The target is the putative cap-binding subunit of translation initiation factor 4F from an Ixodes tick, or possibly one domain of it. Its site spans strands, loops and a short helical stretch, mixing charged side chains with hydrophobic ones.

Target sequence: MADSDGDGFEDATQVQINHTDHDGFADLQVDFAEEISVPLQTKWTFWVDKTESRGISAAQYEANLKKIYTVNTVQGFWAVFNNIPDVAELKLRYTYHLMRGDRRPLWEDAGNRRGGTWRVKCSKRDSPLVWKELLLAAIGEQFTEDVAQGDEVCGVSVCVRDKDDILQIWNVDSRLSEGSTVLSKAHRLLPNVSFLAEFYKREYGLLCDFRASTL

The starting binder, a 63-residue minibinder with three helices: MKTIREIAKEYIEEFGKNLEFEEAFDILFDNFPDEMDSDTVITKEDMELLVEAAREEYDKLKQ

This is the structural model for those sequences.
Amino acid sequence: MADSDGDGFEDATQVQINHTDHDGFADLQVDFAEEISVPLQTKWTFWVDKTESRGISAAQYEANLKKIYTVNTVQGFWAVFNNIPDVAELKLRYTYHLMRGDRRPLWEDAGNRRGGTWRVKCSKRDSPLVWKELLLAAIGEQFTEDVAQGDEVCGVSVCVRDKDDILQIWNVDSRLSEGSTVLSKAHRLLPNVSFLAEFYKREYGLLCDFRASTL
Amino acid sequence: MKTIREIAKEYIEEFGKNLEFEEAFDILFDNFPDEMDSDTVITKEDMELLVEAAREEYDKLKQ
Repeated sequence: MADSDGDGFEDATQVQINHTDHDGFADLQVDFAEEISVPLQTKWTFWVDKTESRGISAAQYEANLKKIYTVNTVQGFWAVFNNIPDVAELKLRYTYHLMRGDRRPLWEDAGNRRGGTWRVKCSKRDSPLVWKELLLAAIGEQFTEDVAQGDEVCGVSVCVRDKDDILQIWNVDSRLSEGSTVLSKAHRLLPNVSFLAEFYKREYGLLCDFRASTL
Repeated sequence: MKTIREIAKEYIEEFGKNLEFEEAFDILFDNFPDEMDSDTVITKEDMELLVEAAREEYDKLKQ
């Protein structure tokens, strides 16, 4: 995106000049945006990548990682979400991420090495809804009471896979994941979705701790 | 449909010779959902078996 006018996103709804050309809609949004421009607690960045099926190097993964846009308001979030392809339109092995701040979805980055992910498997019919609901919970800080003190949800991902899709919720400290209620919260947000698998995976170092048993 | 033990054997034989267990298992773990049929529930017991089977195959490989 180096040569893209990222600020030229046409459907922004605030006082930005590039949102829709609906005349009555534009007037309403100017007044409404000044009263309802709601800052997010932190910035969040959308990323997209293609995850190879087997054994790719960190360098190859990083080469396929692309930043989409960083948002800092509820309105900004929707401007991006509504204008990127829906999960159902993504090709096999593509992944969207929404990461807190400027955090990259790279497991070798220092900020991610101590963390991990809660992972859920769901049908392709359900994954667009699960993705959306988890994003809203993340930017709305709905997981604060579900993680231990000193831990933090720092990202959400949706991975398009061959059979079913994988949703991931990232935390900063995998040692603090035991006893968390993050997946219980996800179930409450999504009562009509069948979670075909649920487990926790450390991103680095510790392979065989049976963390699936705490999920 | 392949069993969990067959899946573990395939991945460990492919990746375990040249990688440490943790690295080979991570590849298996990340791809395991694709080895199951659509709408198949993966239980805690299934994941425990996957770990056990992968370790057994790795130990055989390194004998």

All structures and outcomes here are computed predictions, and none has been measured. Each candidate is built on and compared with the parent, the best design so far. Edits are always to the binder, and three-letter residue names belong to the target unless marked as the binder's.

## Candidate 1

What follows from changing glutamate 14 to serine in helix 1 and aspartate 34 to methionine in helix 2? The glutamate forms a salt bridge with Arg54, and the aspartate with Arg93 and Arg161.

Predicted affinity decreases sharply, and the starting design remains the parent. The candidate cannot be placed reliably on the target. Removing two acids that pair with arginines probably costs important charge attraction.

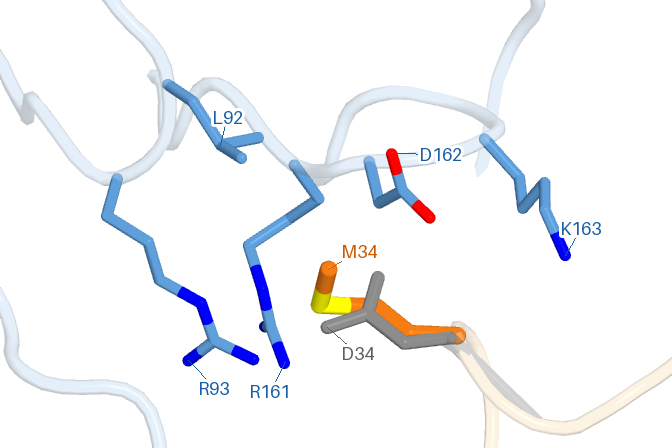
Aspartate 34 to methionine, overlaid on the earlier pose near Arg93 and Arg161, with the old side chain gray, the new one orange and target residues blue. These views use one predicted model apiece and draw its polar contacts as dashes; a bond that most other predictions lack is treated as absent in the text.

## Candidate 2

In helix 2, aspartate 26 pairs with Lys201 and proline 33 rests on Ile166, while valine 41 in the following loop lies against Leu196. What if we change aspartate 26 to tryptophan, proline 33 to leucine and valine 41 to lysine?

Predicted binding is stronger, and this becomes the parent. The tryptophan spreads across Arg119, Phe199, Lys201 and Cys208. The leucine meets Phe199 and hydrogen-bonds to Lys121 through its backbone, and the lysine still touches Leu196. Burying more nonpolar surface plausibly outweighs the lost pairing with Lys201.

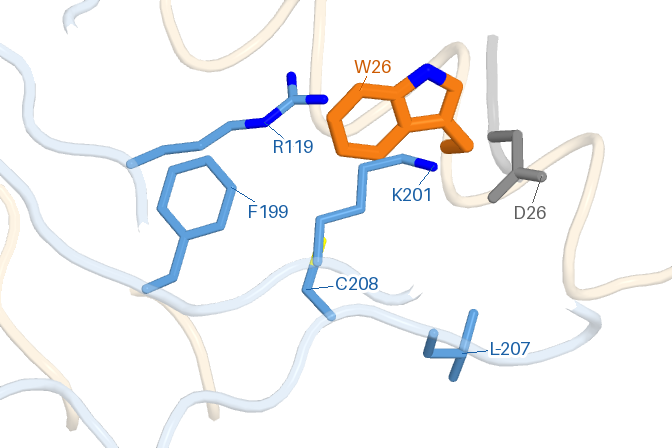
Aspartate 26 to tryptophan, beside Arg119, Phe199, Lys201 and Cys208.

## Candidate 3

How do two loop edits fare, leucine 19 to arginine and methionine 36 to glutamine? The leucine has no lasting target contact, and the methionine only grazes Lys121 and Lys163.

They are predicted to boost binding, and both are carried forward. Neither makes a new contact, and the binder's Asp39 loses a salt bridge with Arg125, so the contacts do not explain the gain.

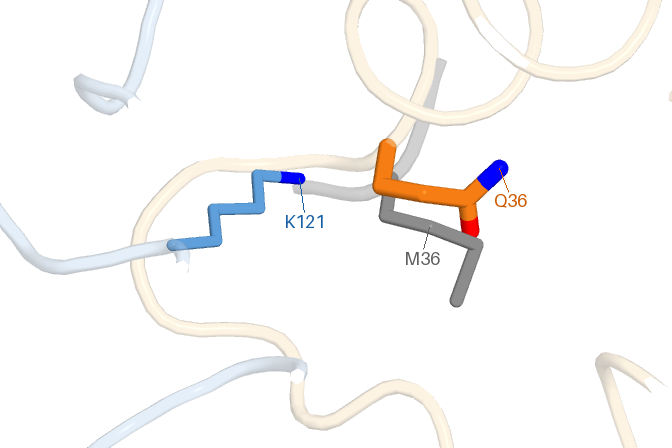
Methionine 36 to glutamine, near Lys121.

## Candidate 4

Consider aspartate 37 to proline, aspartate 39 to glycine and threonine 40 to lysine in the loop, with valine 51 to tyrosine in helix 3. Aspartate 37 pairs with Lys163, and aspartate 39 makes a backbone hydrogen bond to the like-charged Asp164. The threonine brushes Leu196 and the valine touches Phe210. Which way does the prediction move?

Predicted affinity increases, giving a new parent. The proline gives up the salt bridge and the lysine remains peripheral, but the glycine keeps its backbone bond without the neighboring negative charge. The tyrosine lies against Phe210, and the binder's Glu35 and Ser38 gain hydrogen bonds to Lys163 and Asp164, respectively. Relief of repulsion may contribute.

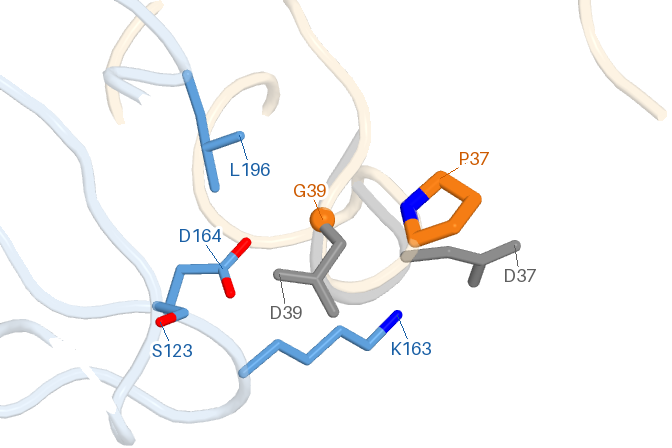
Aspartate 39 to glycine and aspartate 37 to proline, near Lys163 and Asp164.

## Candidate 5

What comes of tryptophan 26 to tyrosine, glutamine 36 to phenylalanine and glutamate 45 to alanine? The tryptophan covers the patch around Phe199, the glutamine skims Lys121 and Lys163, and the helix 3 glutamate skims Leu215.

The result is a large predicted loss, so the parent stays. Tyrosine packs only against Lys201, the phenylalanine stays marginal and the alanine is out of contact. A single ring may be too small to span the patch.

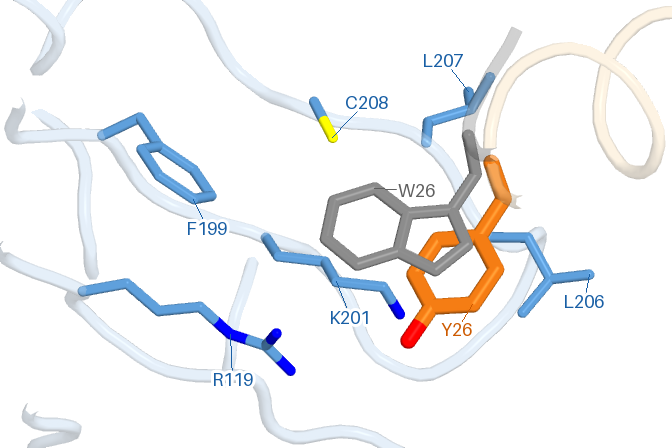
Tryptophan 26 to tyrosine, near Arg119, Phe199, Lys201 and Cys208.

## Candidate 6

Suppose we change phenylalanine 25 to methionine, aspartate 30 to tyrosine, lysine 40 to tryptophan and methionine 47 to phenylalanine. Positions 25 and 47 touch Phe210, and 47 also touches Phe199. The aspartate pairs with Arg161, and the lysine brushes Leu196. How does this compare?

Predicted binding is much weaker. The pose shifts, position 25 loses contact, and 47 trades Phe199 for Leu207. The tryptophan hardly engages. Tyrosine still hydrogen-bonds to Arg161 but cannot offset its charge, which is one likely cost.

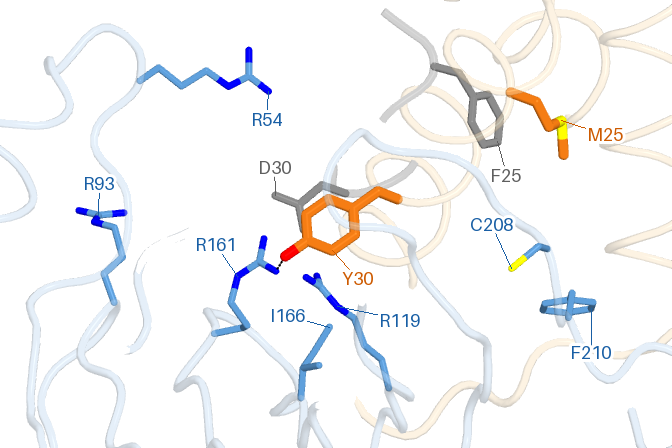
Aspartate 30 to tyrosine and phenylalanine 25 to methionine, with Arg161 and Phe210.

## Candidate 7

What about glutamate 22 to aspartate, tryptophan 26 to asparagine, methionine 47 to phenylalanine and alanine 54 to glycine? The glutamate lies on Leu206 and Leu207, the tryptophan and methionine share Phe199, and the alanine is off the interface.

These edits are expected to hurt considerably. The aspartate loses Leu207 and the asparagine only grazes Lys201 and Cys208, although the phenylalanine adds Ala197. Reduced coverage by helix 2 is a likely cause, and glycine may also loosen helix 3.

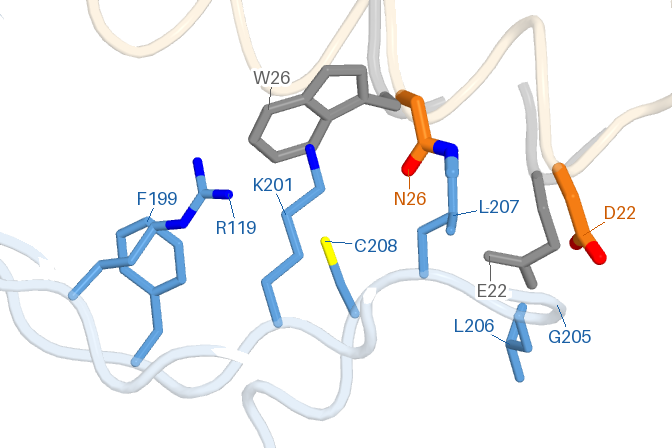
Tryptophan 26 to asparagine and glutamate 22 to aspartate, near Phe199, Lys201, Leu206 and Leu207.

## Candidate 8

In the loop, serine 38 hydrogen-bonds to Asp164 and lysine 41 rests against Leu215. What happens with serine 38 to histidine and lysine 41 to glutamate?

Predicted affinity falls steeply. Histidine keeps the hydrogen bond, but the glutamate leaves Leu215 and merely brushes Leu196. The binder's Thr43 also loses Leu215, suggesting that the loop sits less snugly.

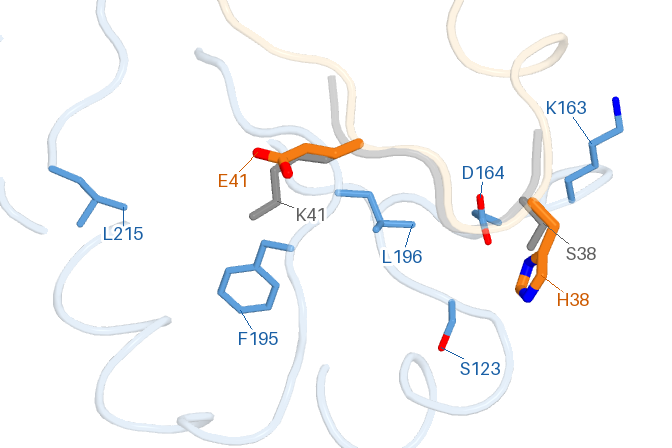
Serine 38 to histidine and lysine 41 to glutamate, with Asp164, Leu196 and Leu215.

## Candidate 9

How does the design respond to tryptophan 26 to histidine, phenylalanine 29 to isoleucine, isoleucine 42 to methionine and glutamate 48 to aspartate? Both aromatics touch Phe199 and Cys208, and positions 29 and 48 touch Phe210. Isoleucine 42 lies on Ala197 and bonds backbone to backbone with Leu196.

Predicted binding weakens greatly. Histidine contacts Trp107 and Lys201, the new isoleucine contacts Phe199 and Lys201, and the aspartate scarcely reaches Phe210. Methionine preserves the contacts at 42. Thinner packing over Cys208 and Phe210 probably matters.

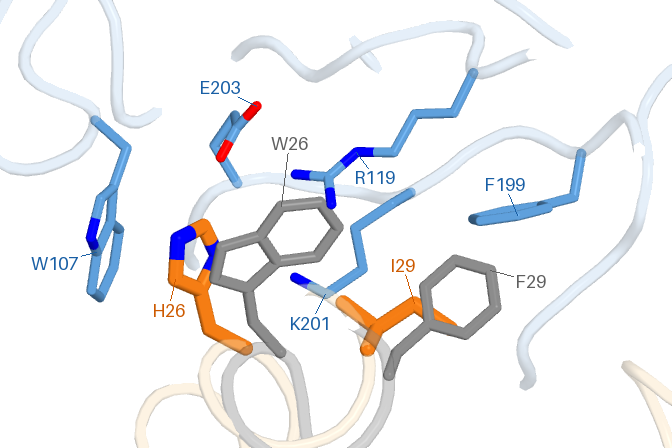
Tryptophan 26 to histidine and phenylalanine 29 to isoleucine, with the old binder overlaid on the new pose near Trp107, Phe199 and Lys201.

## Candidate 10

Take glutamate 22 to glycine, phenylalanine 29 to serine, lysine 40 to glutamine and threonine 43 to tryptophan. The old residues touch, in order, Leu206 and Leu207, the patch from Phe199 to Phe210, the edge of Leu196, and Leu215. What is the effect?

The set is predicted to diminish binding severely. Glycine and glutamine make only glancing contacts, and the tryptophan makes no lasting one. Serine hydrogen-bonds to Lys201, which seems poor compensation for a buried aromatic ring.

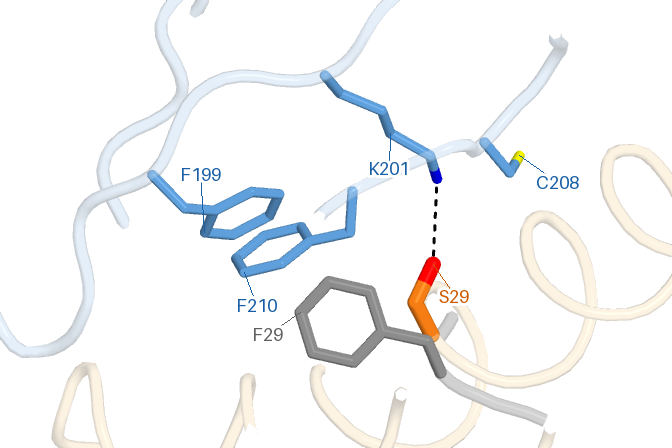
Phenylalanine 29 to serine, among Phe199, Lys201, Cys208 and Phe210.

## Candidate 11

What results from lysine 40 to glutamine, isoleucine 42 to leucine and tyrosine 51 to glycine? The lysine brushes Leu196, the isoleucine holds Leu196 and Ala197, and the tyrosine lies on Phe210.

There is a large predicted loss. Leucine retains the contacts at 42 and glutamine stays peripheral, but glycine leaves Phe210. Losing that ring and gaining a flexible residue in helix 3 could both contribute.

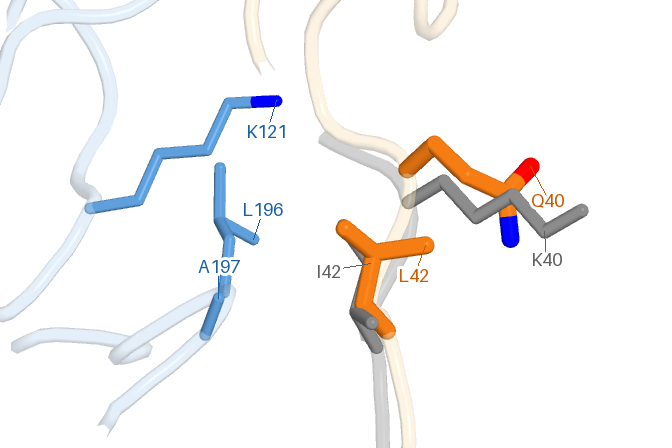
Isoleucine 42 to leucine and lysine 40 to glutamine, near Leu196 and Ala197.

## Candidate 12

Aspartate 30 holds Arg161 by a salt bridge and a backbone hydrogen bond, while lysine 40 lies at the edge of Leu196. How do aspartate 30 to threonine and lysine 40 to leucine fare?

Predicted affinity decreases markedly. Threonine has no lasting contact, and leucine only grazes Asp164 and Leu196. As with tyrosine at 30, the missing negative charge is a plausible cause, though position 40 changes in both candidates.

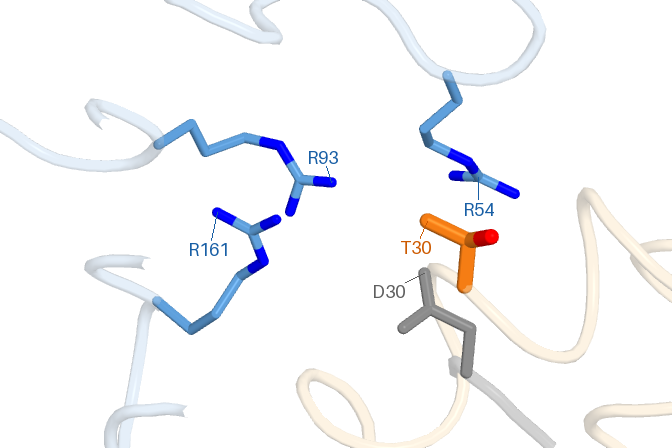
Aspartate 30 to threonine, near Arg54, Arg93 and Arg161.

## Candidate 13

What if the edits are phenylalanine 29 to histidine, glutamate 35 to histidine, isoleucine 42 to methionine and glutamate 48 to phenylalanine? Positions 29 and 48 touch Phe210, with 29 also on Phe199 and Cys208. The backbones of 35 and 42 bond to Lys163 and Leu196, respectively.

Predicted binding is far weaker, and the pose moves. Position 29 loses Cys208, 35 loses Lys163, and 48 turns to Thr214, while 42 keeps its contacts. A polar ring may suit the hydrophobic patch less well than phenylalanine does.

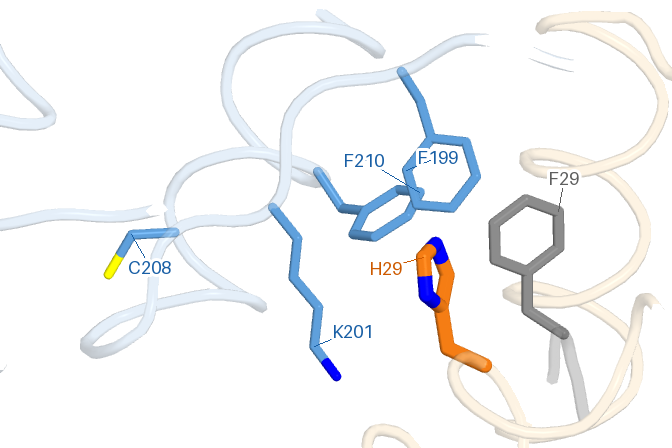
Phenylalanine 29 to histidine, beside Phe199, Cys208 and Phe210.

## Candidate 14

Asparagine 31 in helix 2 hydrogen-bonds to Arg54 and packs against it, and glutamine 36 skims Lys121 and Lys163. What do asparagine 31 to aspartate and glutamine 36 to glutamate do?

They are expected to hurt, and the parent stands. Aspartate forms a salt bridge with Arg54 but no longer packs on it, and glutamate stays marginal. The binder's Gly39 loses its bond to Asp164. An added salt bridge evidently does not ensure a predicted gain.

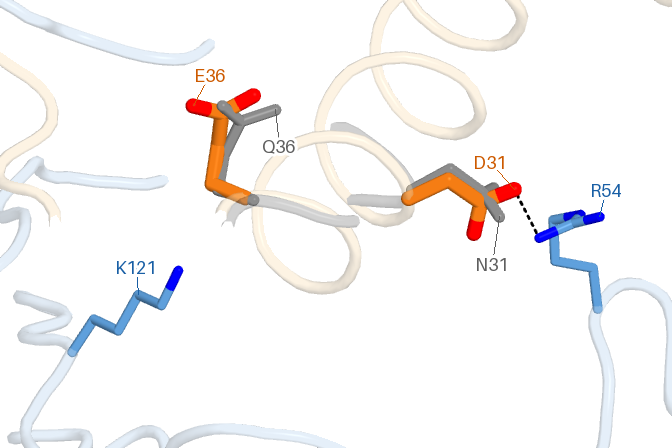
Asparagine 31 to aspartate and glutamine 36 to glutamate, with Arg54 and Lys121.

## Candidate 15

How about glutamate 22 to serine, methionine 47 to tyrosine, glutamate 48 to leucine and leucine 49 to glutamate? Position 22 touches Leu206 and Leu207, 47 touches Phe199 and Phe210, and 48 touches Phe210. Position 49 has no lasting contact.

Predicted affinity decreases. Serine keeps only Leu206, tyrosine swaps Phe199 for Cys208, and neither 48 nor 49 engages the target. The binder's Phe25 also leaves Phe210, so looser packing around that ring may be responsible.

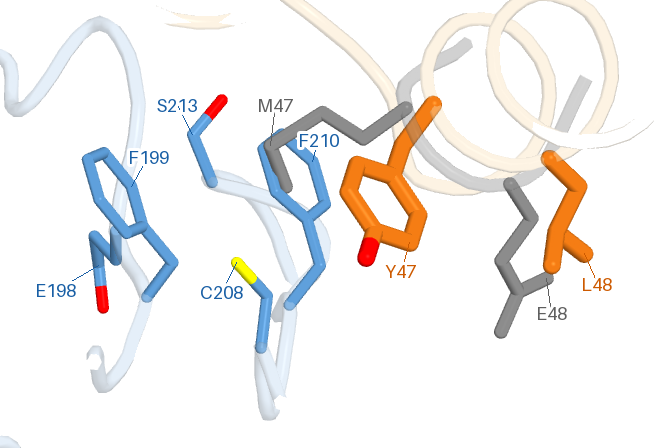
Methionine 47 to tyrosine and glutamate 48 to leucine, near Phe199, Cys208 and Phe210.

## Candidate 16

What follows from asparagine 31 to glutamine, glutamine 36 to tyrosine and lysine 44 to tryptophan? The asparagine engages Arg54, and the glutamine skims Lys121 and Lys163. The lysine, in helix 3, lies on Phe210 and shares a backbone hydrogen bond with Leu215.

Predicted binding drops substantially. The new glutamine bonds to Arg54 without packing, and tyrosine remains marginal. Tryptophan keeps Phe210 but loses the Leu215 bond. The binder's Trp26 and Phe29 both leave Cys208, hinting at a disturbance across the interface.

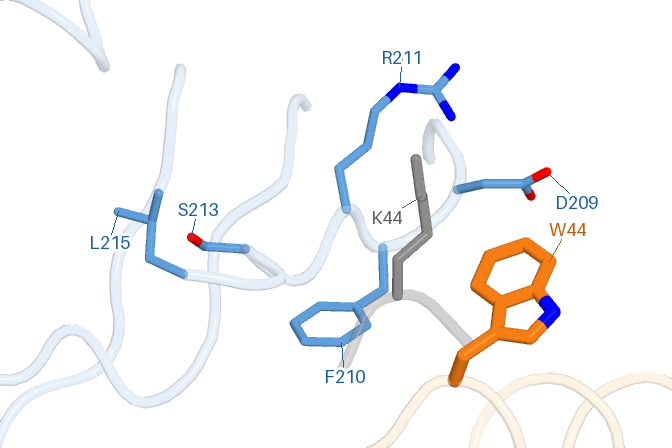
Lysine 44 to tryptophan, near Phe210 and Leu215.

## Candidate 17

Consider glutamate 22 to lysine, aspartate 30 to arginine, lysine 40 to glutamate and isoleucine 42 to serine. The old residues meet, in order, Leu206 and Leu207, Arg161, the edge of Leu196, and Leu196 and Ala197. How does the candidate compare?

The predicted loss is severe, and no trustworthy pose emerges. Arginine at 30 would face a positive partner, and serine would remove nonpolar bulk from Ala197, but these explanations remain conjecture.

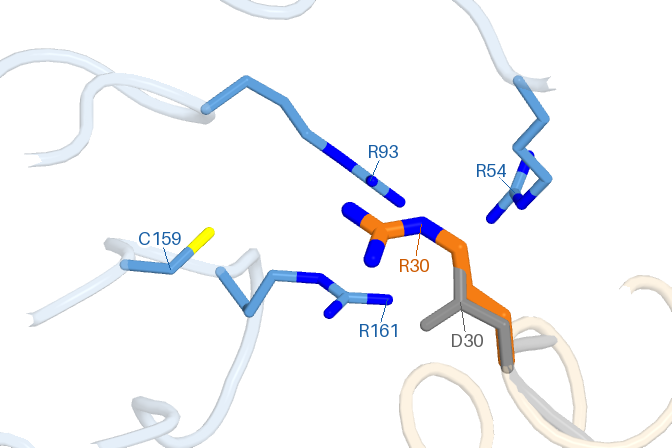
Aspartate 30 to arginine, overlaid on the earlier pose near Arg54, Arg93 and Arg161.

## Candidate 18

Where helix 3 begins, threonine 43 touches Leu215, lysine 44 holds Leu215 and Phe210, and glutamate 48 touches Phe210. What comes of threonine 43 to arginine, lysine 44 to valine and glutamate 48 to arginine?

Predicted binding is weaker, and the parent is retained. Position 43 loses contact, while 44 and 48 only graze Phe210. Helix 3 appears to lose some of its hold on this end of the target.

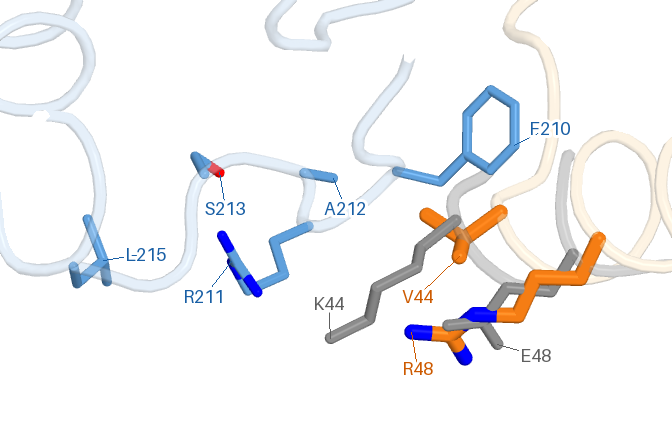
Lysine 44 to valine and glutamate 48 to arginine, near Phe210 and Leu215.

## What the target wants

The best design is candidate 4, which carries the edits of candidates 2, 3 and 4. Its modelled interface is confident, and its predicted binding is far stronger than that of the starting design.

Final sequence: MKTIREIAKEYIEEFGKNREFEEAFWILFDNFLDEQPSGKKITKEDMELLYEAAREEYDKLKQ

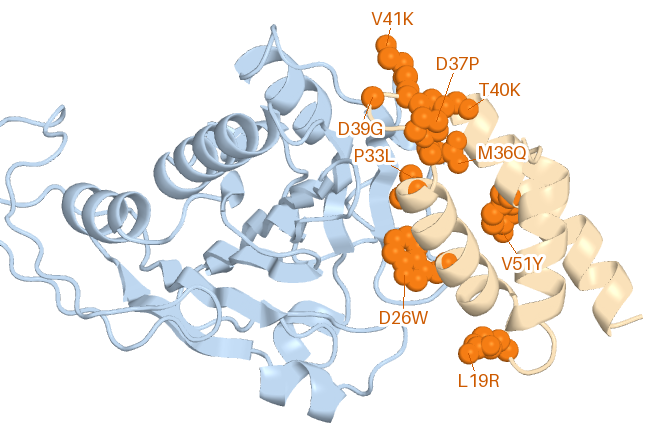
The final complex, with the target pale blue, the binder pale orange and side chains that differ from the start as orange spheres.

Every candidate combines edits, so preferences at single positions are inferences. The predictions favor broad nonpolar coverage of the target's Phe199, Cys208 and Phe210, supplied by the binder's Phe25, Trp26, Phe29, Leu33, Met47 and Tyr51. The binder's Glu22, Lys44 and Glu48 add packing at the rim, probably through the nonpolar stems of their side chains.

They also favor acids at binder positions 30 and 34, facing Arg161 and Arg93, and asparagine at 31 against Arg54. In the loop, the favored arrangement has the binder's Ser38 and Gly39 bonding to Asp164, its Ile42 on Leu196 and Ala197, and its Lys41 and Thr43 on Leu215.

The predictions argue against smaller or more polar residues at binder positions 26 and 29, removing the acids at 30 and 34, and glycine at 51. An acid at 39, beside Asp164, may also be worth avoiding. Extra aromatic bulk at 36, 40, 43 or 44 appears only in candidates predicted to bind more weakly.